Researcher: The target is N-formylglutamate amidohydrolase from Nitrosomonas communis: MKTQFIAMPMFKADEPGKATESVTVPHVLLVIGIHREELDFGKEVSAMINAEDVAVLTVPEVISGRRLRADQLLQYEHLHQRLYTQLLSHVTEQYMALIDLHTGEDQNGPKADFFCADQALREQLEKRIHGDANLLDQRVRLIPLDTPGLLHVVTVIPEAIWNNSDFRYIGLEIYLPETKAGRIAACHLTNYLIDIIADCFRD

The starting design is a 79-residue minibinder: MFDGKEFLEEIRDTLERYLASGKYDEALNRDMRRLLRDARRLLRYIDRIGEMDIESMIELGKIIRKLKPILRRVEAADQ

Co-folded model of the target and the binder:
């Protein structure tokens, strides 16, 4: 248990994407498994992706997202900083956006938070989400990641990731209900939201 | 990411444990008591509204910023 909280130095596993033979080059990178408890949901989402412009990077055997002790905060931050620094080398020049998929738990879910520092992208997403009839009853919230002070709540992500000038970072937090039906609904919502994000970059 | 309310509860519990230990000087204990008050107030607010809103996330960020130097001082004192 205790060794699971202190992550091993990471090697990046490059998972085959969902795409078969394609003439398009993927320009959106979906990252799953930053916290090991989130990996199974991330794989379920990845199996449903049929967009040719989204590539998937799987990060197995990584840091635990559960039971963070307050007196381990500094070590936890350093481990995440090392992980994200290693991740940065995989966000190659073809990618215009990085979607960082995470999960939480909420009995009233599924719910979604978009953590995004870029104001123009947030405004685009806001219009697409609030204009979408299929999302009328869904709790989808945009969080301005560049808000002073807020950075510390989501702090484990280095600025080189969340405020990079070469790509847009979107932290996507999906709050999962405990039921099987709710989890399936969360997976469909997640895929729907990923496609909305990808649409912002298809031009 | 990590559950912000759950982490705030962990911060409260950790500060309570440090204060109960009797191991630290009065300056450090005073800072811990002040931060513990802030943590308890924020927990009550989050309980009242039923979730973390953006203002709660900002306030938790302020608490975490103040916690970091306390953790360093605790680590130094524990040597």
């Amino acid at each position: 248990m205790k060794t699971q909280f202190i992550a091993m130095p990471m090697f990046k596993a490059d998972e085959p994407g969902k795409a078969t033979e394609s003439v398009t080059v993927p320009h959106v990178l979906l990252v799953i498994g930053i916290h090991r408890e989130e990996l199974d949901f991330g794989k379920e989402v990845s199996a449903m992706i049929n967009a040719e412009d989204v590539a998937v990077l799987t990060v197995p055997e990584v840091i635990s997202g559960r039971r963070l002790r307050a007196d381990q905060l500094l070590q936890y931050e350093h481990l995440h900083q090392r992980l994200y620094t290693q991740l940065l080398s995989h966000v190659t020049e073809q990618y215009m956006a990085l979607i960082d998929l995470h999960t939480g738990e909420d009995q009233n879910g599924p719910k979604a938070d978009f953590f995004c520092a870029d104001q123009a992208l947030r405004e685009q997403l806001e219009k697409r989400i609030h204009g979408d009839a299929n999302l009328l009853d869904q709790r989808v919230r945009l969080i301005p990641l560049d808000t002073p002070g807020l950075l510390h709540v989501v702090t484990v992500i280095p600025e080189a990731i969340w405020n990079n000038s070469d790509f847009r970072y979107i932290g996507l937090e999906i709050y999962l209900p405990e039921t099987k039906a709710g989890r399936i609904a969360a997976c469909h919502l997640t895929n729907y939201l990923i496609d909305i994000i990808a649409d912002c970059f298809r031009d | 990411m990590f559950d912000g309310k759950e982490f705030l509860e962990e911060i409260r519990d950790t500060l309570e444990r440090y204060l109960a230990s009797g191991k630290y000087d009065e300056a450090l204990n005073r800072d811990m008591r002040r931060l513990l008050r802030d943590a308890r107030r924020l927990l009550r607010y989050i309980d009242r509204i039923g979730e973390m809103d953006i203002e709660s996330m900002i306030e938790l960020g302020k608490i975490i910023r103040k916690l970091k130097p306390i953790l360093r001082r605790v680590e130094a004192a524990d040597q």

How does it sit?

Modeller: The binder's N-terminal loop reaches target H102, I157 and E173. Its first helix lies along target L68 to L73, a later loop meets target R139 and R141, and its third helix runs from target I143 and L150 across to L74 and E77. All structures and binding outcomes here are computed estimates, and none has been measured.

Researcher: Does the M1P, R65E variant gain or lose affinity?

Modeller: Neither, by prediction. At the binder's tip, M1 rests against target H102 and I157, with a backbone hydrogen bond to E173. Proline trades these for a backbone bond to target H35. Position 65, in the third helix, only skims the target with either charge. The starting design remains the working design.

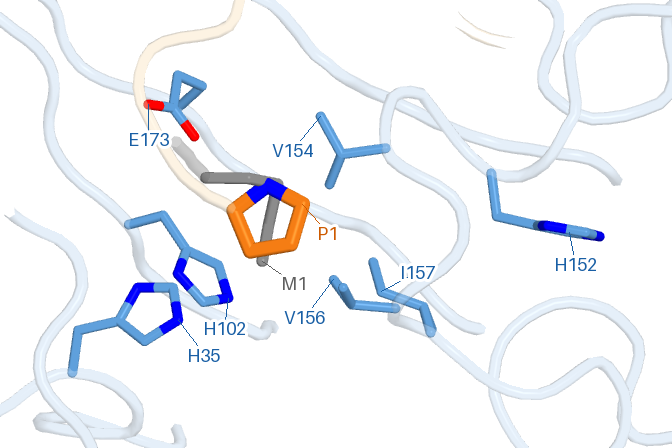
M1P near target H35, H102, I157 and E173, with the old side chain gray, the new one orange and target residues blue. In every panel, a dashed line is a polar contact in that particular model; some don't hold up in repeat predictions, and the text doesn't count them.

Researcher: Would R17G with L67I help or hurt?

Modeller: Neither, in the models, so both are dropped. Glycine removes a first-helix positive charge close to target R69, but easing that repulsion brings no evident benefit. In the third helix, isoleucine grazes target A70 and L73 just as leucine does.

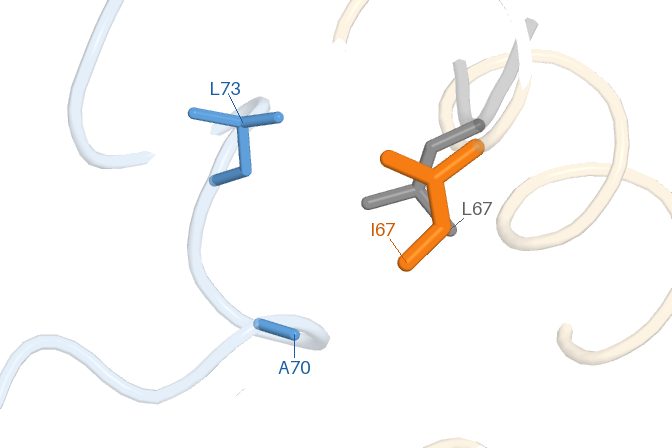
L67I beside target A70 and L73.

Researcher: Do M1F and L71F make a better or worse binder?

Modeller: A comparable one is predicted, and neither stays. F1 keeps methionine's partners and adds target F115, G171 and a backbone bond to H102. In the third helix, F71 covers target A70 and D71 as leucine does. Extra contact need not mean a better design.

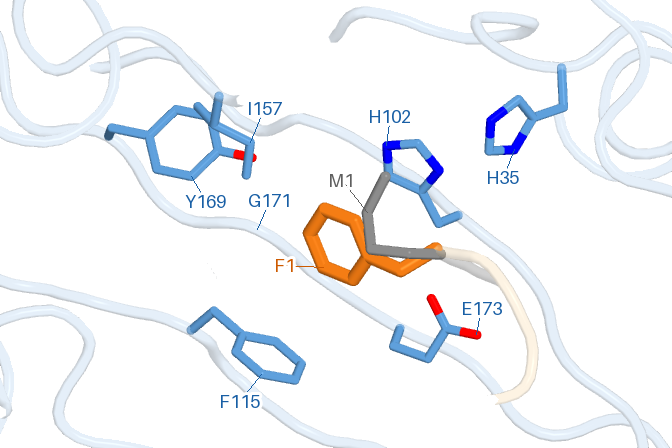
M1F among target H102, F115, I157 and E173.

Researcher: Is the E51F, L71D variant a stronger or weaker candidate?

Modeller: Weaker, the prediction says, so it is set aside. Binder loop residue E51 forms salt bridges with target R139 and R141, which phenylalanine cannot. At binder position 71, aspartate loses leucine's packing and puts a negative charge near the target's own D71. Either could account for the loss.

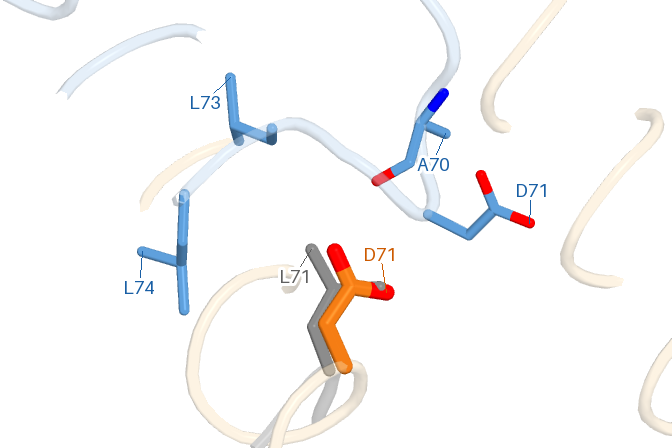
L71D near target A70, D71 and L73.

Researcher: Does affinity rise or fall with E10A and I58F?

Modeller: Predicted affinity holds level, and the working design stands. Alanine gives up the first-helix glutamate's packing against target R69 and A70, while binder I11 settles onto A70. In the third helix, F58 keeps target T147 and exchanges L150 for G149. Binder E51 also loses its bridge to target R141.

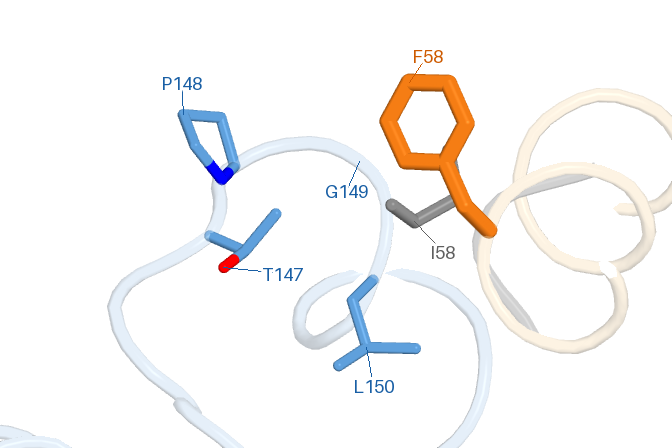
I58F beside target T147, G149 and L150.

Researcher: Would M1N and R17H help or hurt the interaction?

Modeller: The computed result hardly moves, so neither is kept. Asparagine leaves methionine's partners to touch target G65 and hydrogen-bond with E38 and T103. Histidine ends the like-charge encounter with target R69 but finds no lasting partner.

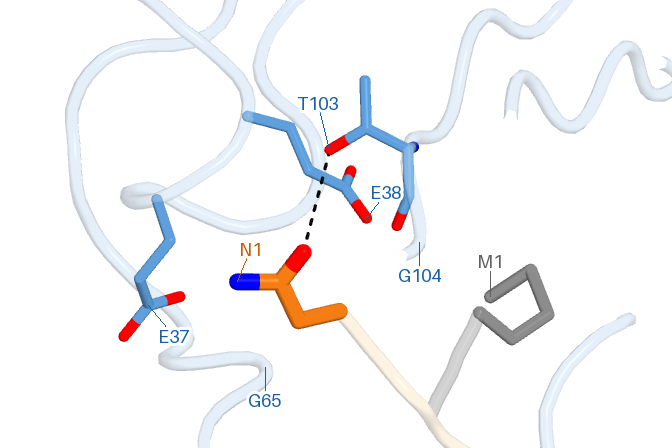
M1N near target E38, G65 and T103, with the old binder laid onto the new pose.

Researcher: Is the binder better or worse with F2Y and R65F?

Modeller: About the same in prediction, and both are dropped. In the N-terminal loop, F2 leans on target L68. Tyrosine adds target Y76 and L151 and a hydrogen bond to T155, while F65 loses arginine's faint touch on target H152.

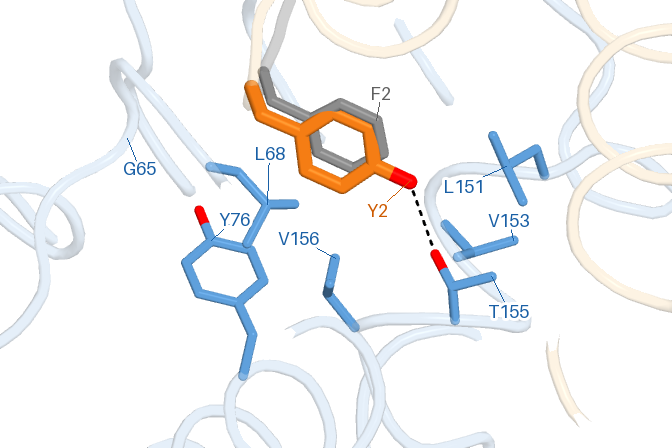
F2Y among target L68, Y76, L151 and T155.

Researcher: And is F2Y with R65K stronger or weaker?

Modeller: It is modelled as equivalent, so nothing carries forward. Y2 again meets target L68 and Y76, now without the T155 bond, which suggests that bond is unreliable. K65 keeps the positive charge but has no consistent target contact.

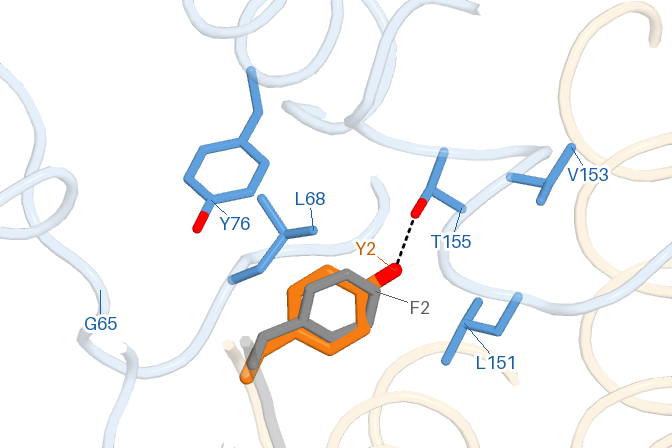
F2Y beside target L68 and Y76.

Researcher: Does the D3F, R65S variant gain or lose affinity?

Modeller: It gains predicted affinity and becomes the working design. In the N-terminal loop, D3 has no regular partner, whereas phenylalanine nestles among target L68, L73, Y76, V153 and V156. Binder F2 shifts from target L68 to I157, and S65 sits against target H152. Burying a ring in that hydrophobic patch is a plausible cause, though the mutations are not separated.

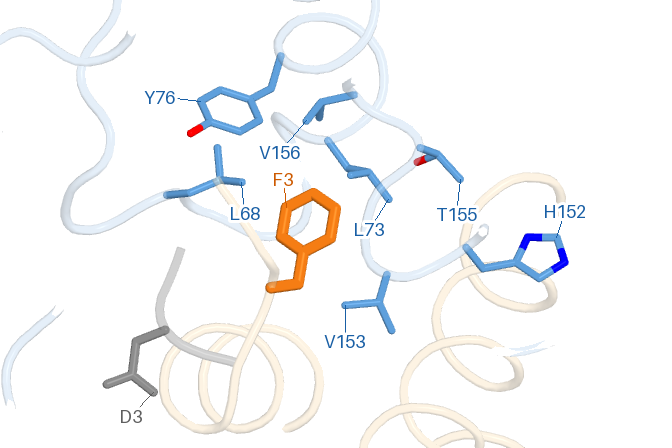
D3F among target L68, L73, Y76, V153 and V156, with the old binder laid onto the new pose.

Researcher: Would F3I with E10W help or hurt?

Modeller: The models say it hurts badly, so both are rejected. Isoleucine loses the ring's patch and meets only target V154. In the working design, E10 forms a salt bridge with target R67; tryptophan instead lies over target R69, A70 and L73. Binder R17 also loses the bridge it now makes with target D71. Vacating the patch and crowding the first helix may both contribute.

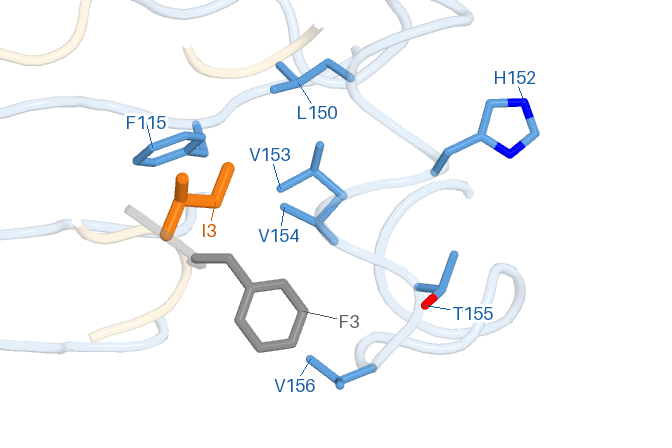
F3I near target V153, V154 and V156.

Researcher: Do I11Y and I54M make a better or worse binder?

Modeller: A worse one, as computed, and neither stays. In the first helix, tyrosine presses on target A70, which isoleucine only brushes. In the third, methionine leaves target I143 for P144, T147 and L150. Meanwhile, binder F3 loses target L68, L73 and Y76, so the larger side chains may disturb the fit elsewhere.

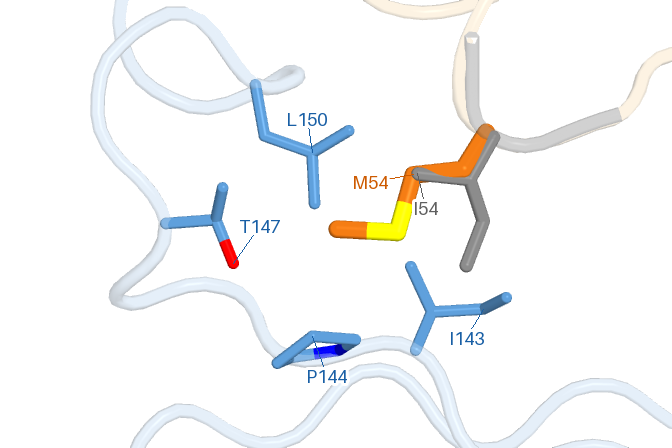
I54M near target I143, P144, T147 and L150.

Researcher: Is the F7Y, L67I variant stronger or weaker?

Modeller: Weaker by prediction, so the working design stands. First-helix Y7 keeps phenylalanine's partners, target L68, A70 and L73, and I67 remains marginal. Binder R17's bridge disappears, but the contacts give no clear explanation. Since L67I is tolerated in an earlier variant, I suspect the hydroxyl suits this nonpolar surface poorly.

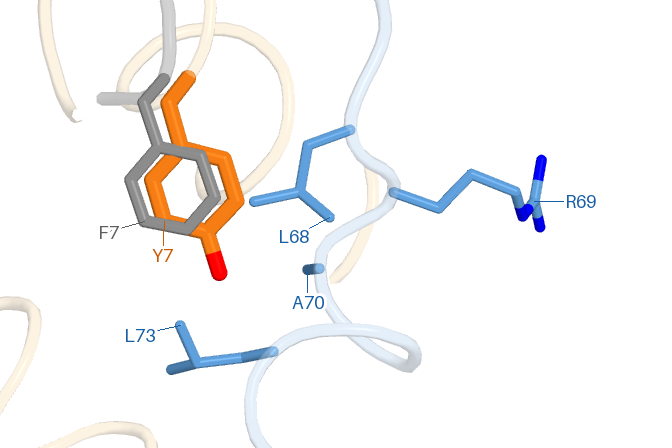
F7Y against target L68, A70 and L73.

Researcher: Is affinity gained or lost with M1G and Y18K?

Modeller: Neither, the models suggest, so this variant is not adopted. M1 is only loosely placed in the working design, whereas glycine's backbone hydrogen-bonds to target H35, E38 and T103. First-helix position 18 skims target D71 before and after. Binder R17's bridge goes here too, so losing it need not be costly.

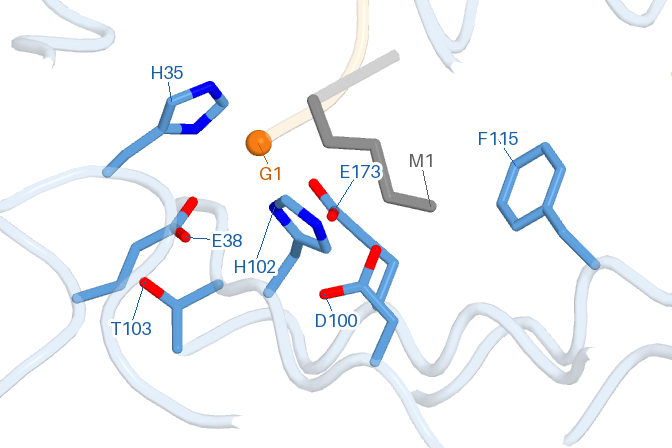
M1G near target H35, E38 and T103.

Researcher: Would E10V and L67Y help or hurt?

Modeller: They are predicted to hurt, and are dropped. Valine touches target A70 but cannot keep glutamate's salt bridge with R67. Y67 goes beyond leucine's light contact, resting on target L73 and hydrogen-bonding to A70's backbone, while binder R17 loses its bridge. Either the missing charge or the added bulk could be responsible.

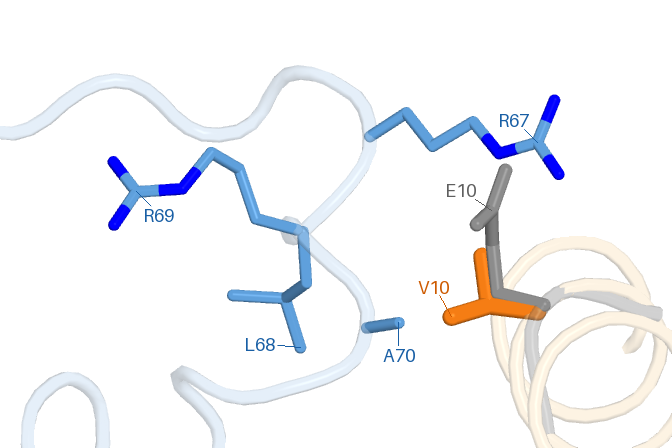
E10V near target R67 and A70.

Researcher: Is the binder better or worse with M1G and M52F?

Modeller: Better in prediction, and this becomes the working design. Glycine again replaces the loose methionine with backbone bonds to target H35, E38 and T103, and binder F2 gains target T155 and a backbone bond to E173. Loop residue F52 keeps methionine's backbone bond to target R141, while binder E51 loses target R139. M1G brings no gain alongside Y18K, so it cannot take sole credit, and F52's contacts don't explain the difference.

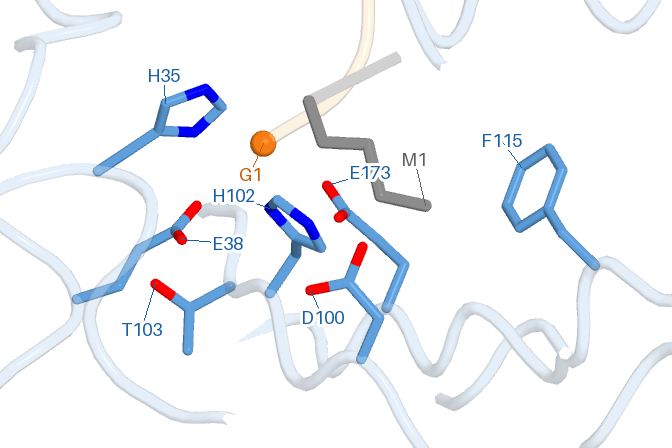
M1G beside target H35, E38 and T103.

Researcher: Is the G1Y, T14Y variant a stronger or weaker candidate?

Modeller: Weaker, as modelled, so neither is kept. Y1 forfeits glycine's backbone bonds and only brushes the target, while binder F2 loses target E173. In the first helix, Y14 extends threonine's contact with target A70 to D71, and binder R17's bridge is lost. The ring may be too bulky for the tip's bonded arrangement, though T14Y could share the cost.

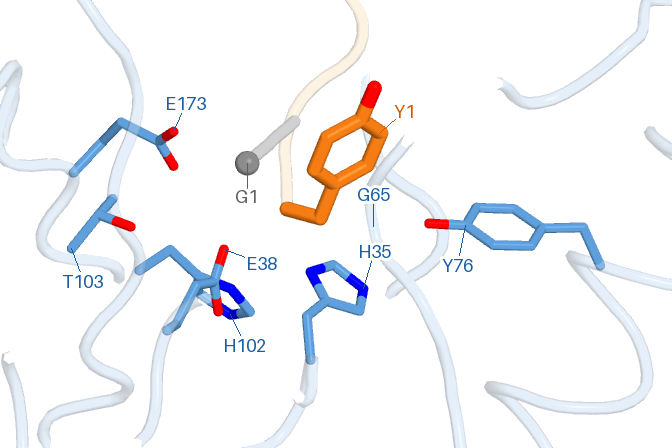
G1Y near target H35, E38, T103 and E173.

Researcher: Which design is best overall?

Modeller: The one carrying M1G, D3F, M52F and R65S, predicted to be far better than the start, with a confidently modelled interface: GFFGKEFLEEIRDTLERYLASGKYDEALNRDMRRLLRDARRLLRYIDRIGEFDIESMIELGKIISKLKPILRRVEAADQ

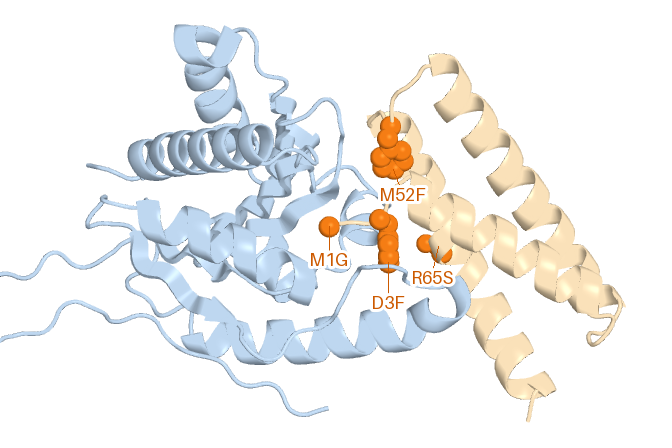
The final complex, with the target pale blue, the binder pale orange and side chains that differ from the start as orange spheres.

Researcher: What does this target want from a binder?

Modeller: The predictions favor a closely fitted N-terminal loop. Binder G1 offers backbone bonds to target H35, E38 and T103, F2 lies against target H102 and F115, and F3 fills the patch around target L68, L73, Y76 and V156. Beside it, binder F7 supplies a nonpolar ring, with I11 and T14 over target A70.

Further along, the favored design bonds to target R141 through F52's backbone. Its hydrophobic I54, M57, I58, L60 and I64 cover target F115 and the stretch from I143 to V154. Binder K68 pairs with target E77, and L71 rests on target L73 and L74.

The predictions caution against isoleucine at binder position 3, aspartate at 71, tyrosine at 1, 7, 11, 14 or 67, methionine at 54, and large or branched hydrophobic replacements for E10 or E51. Each of those comes from a paired change, so the individual blame remains uncertain.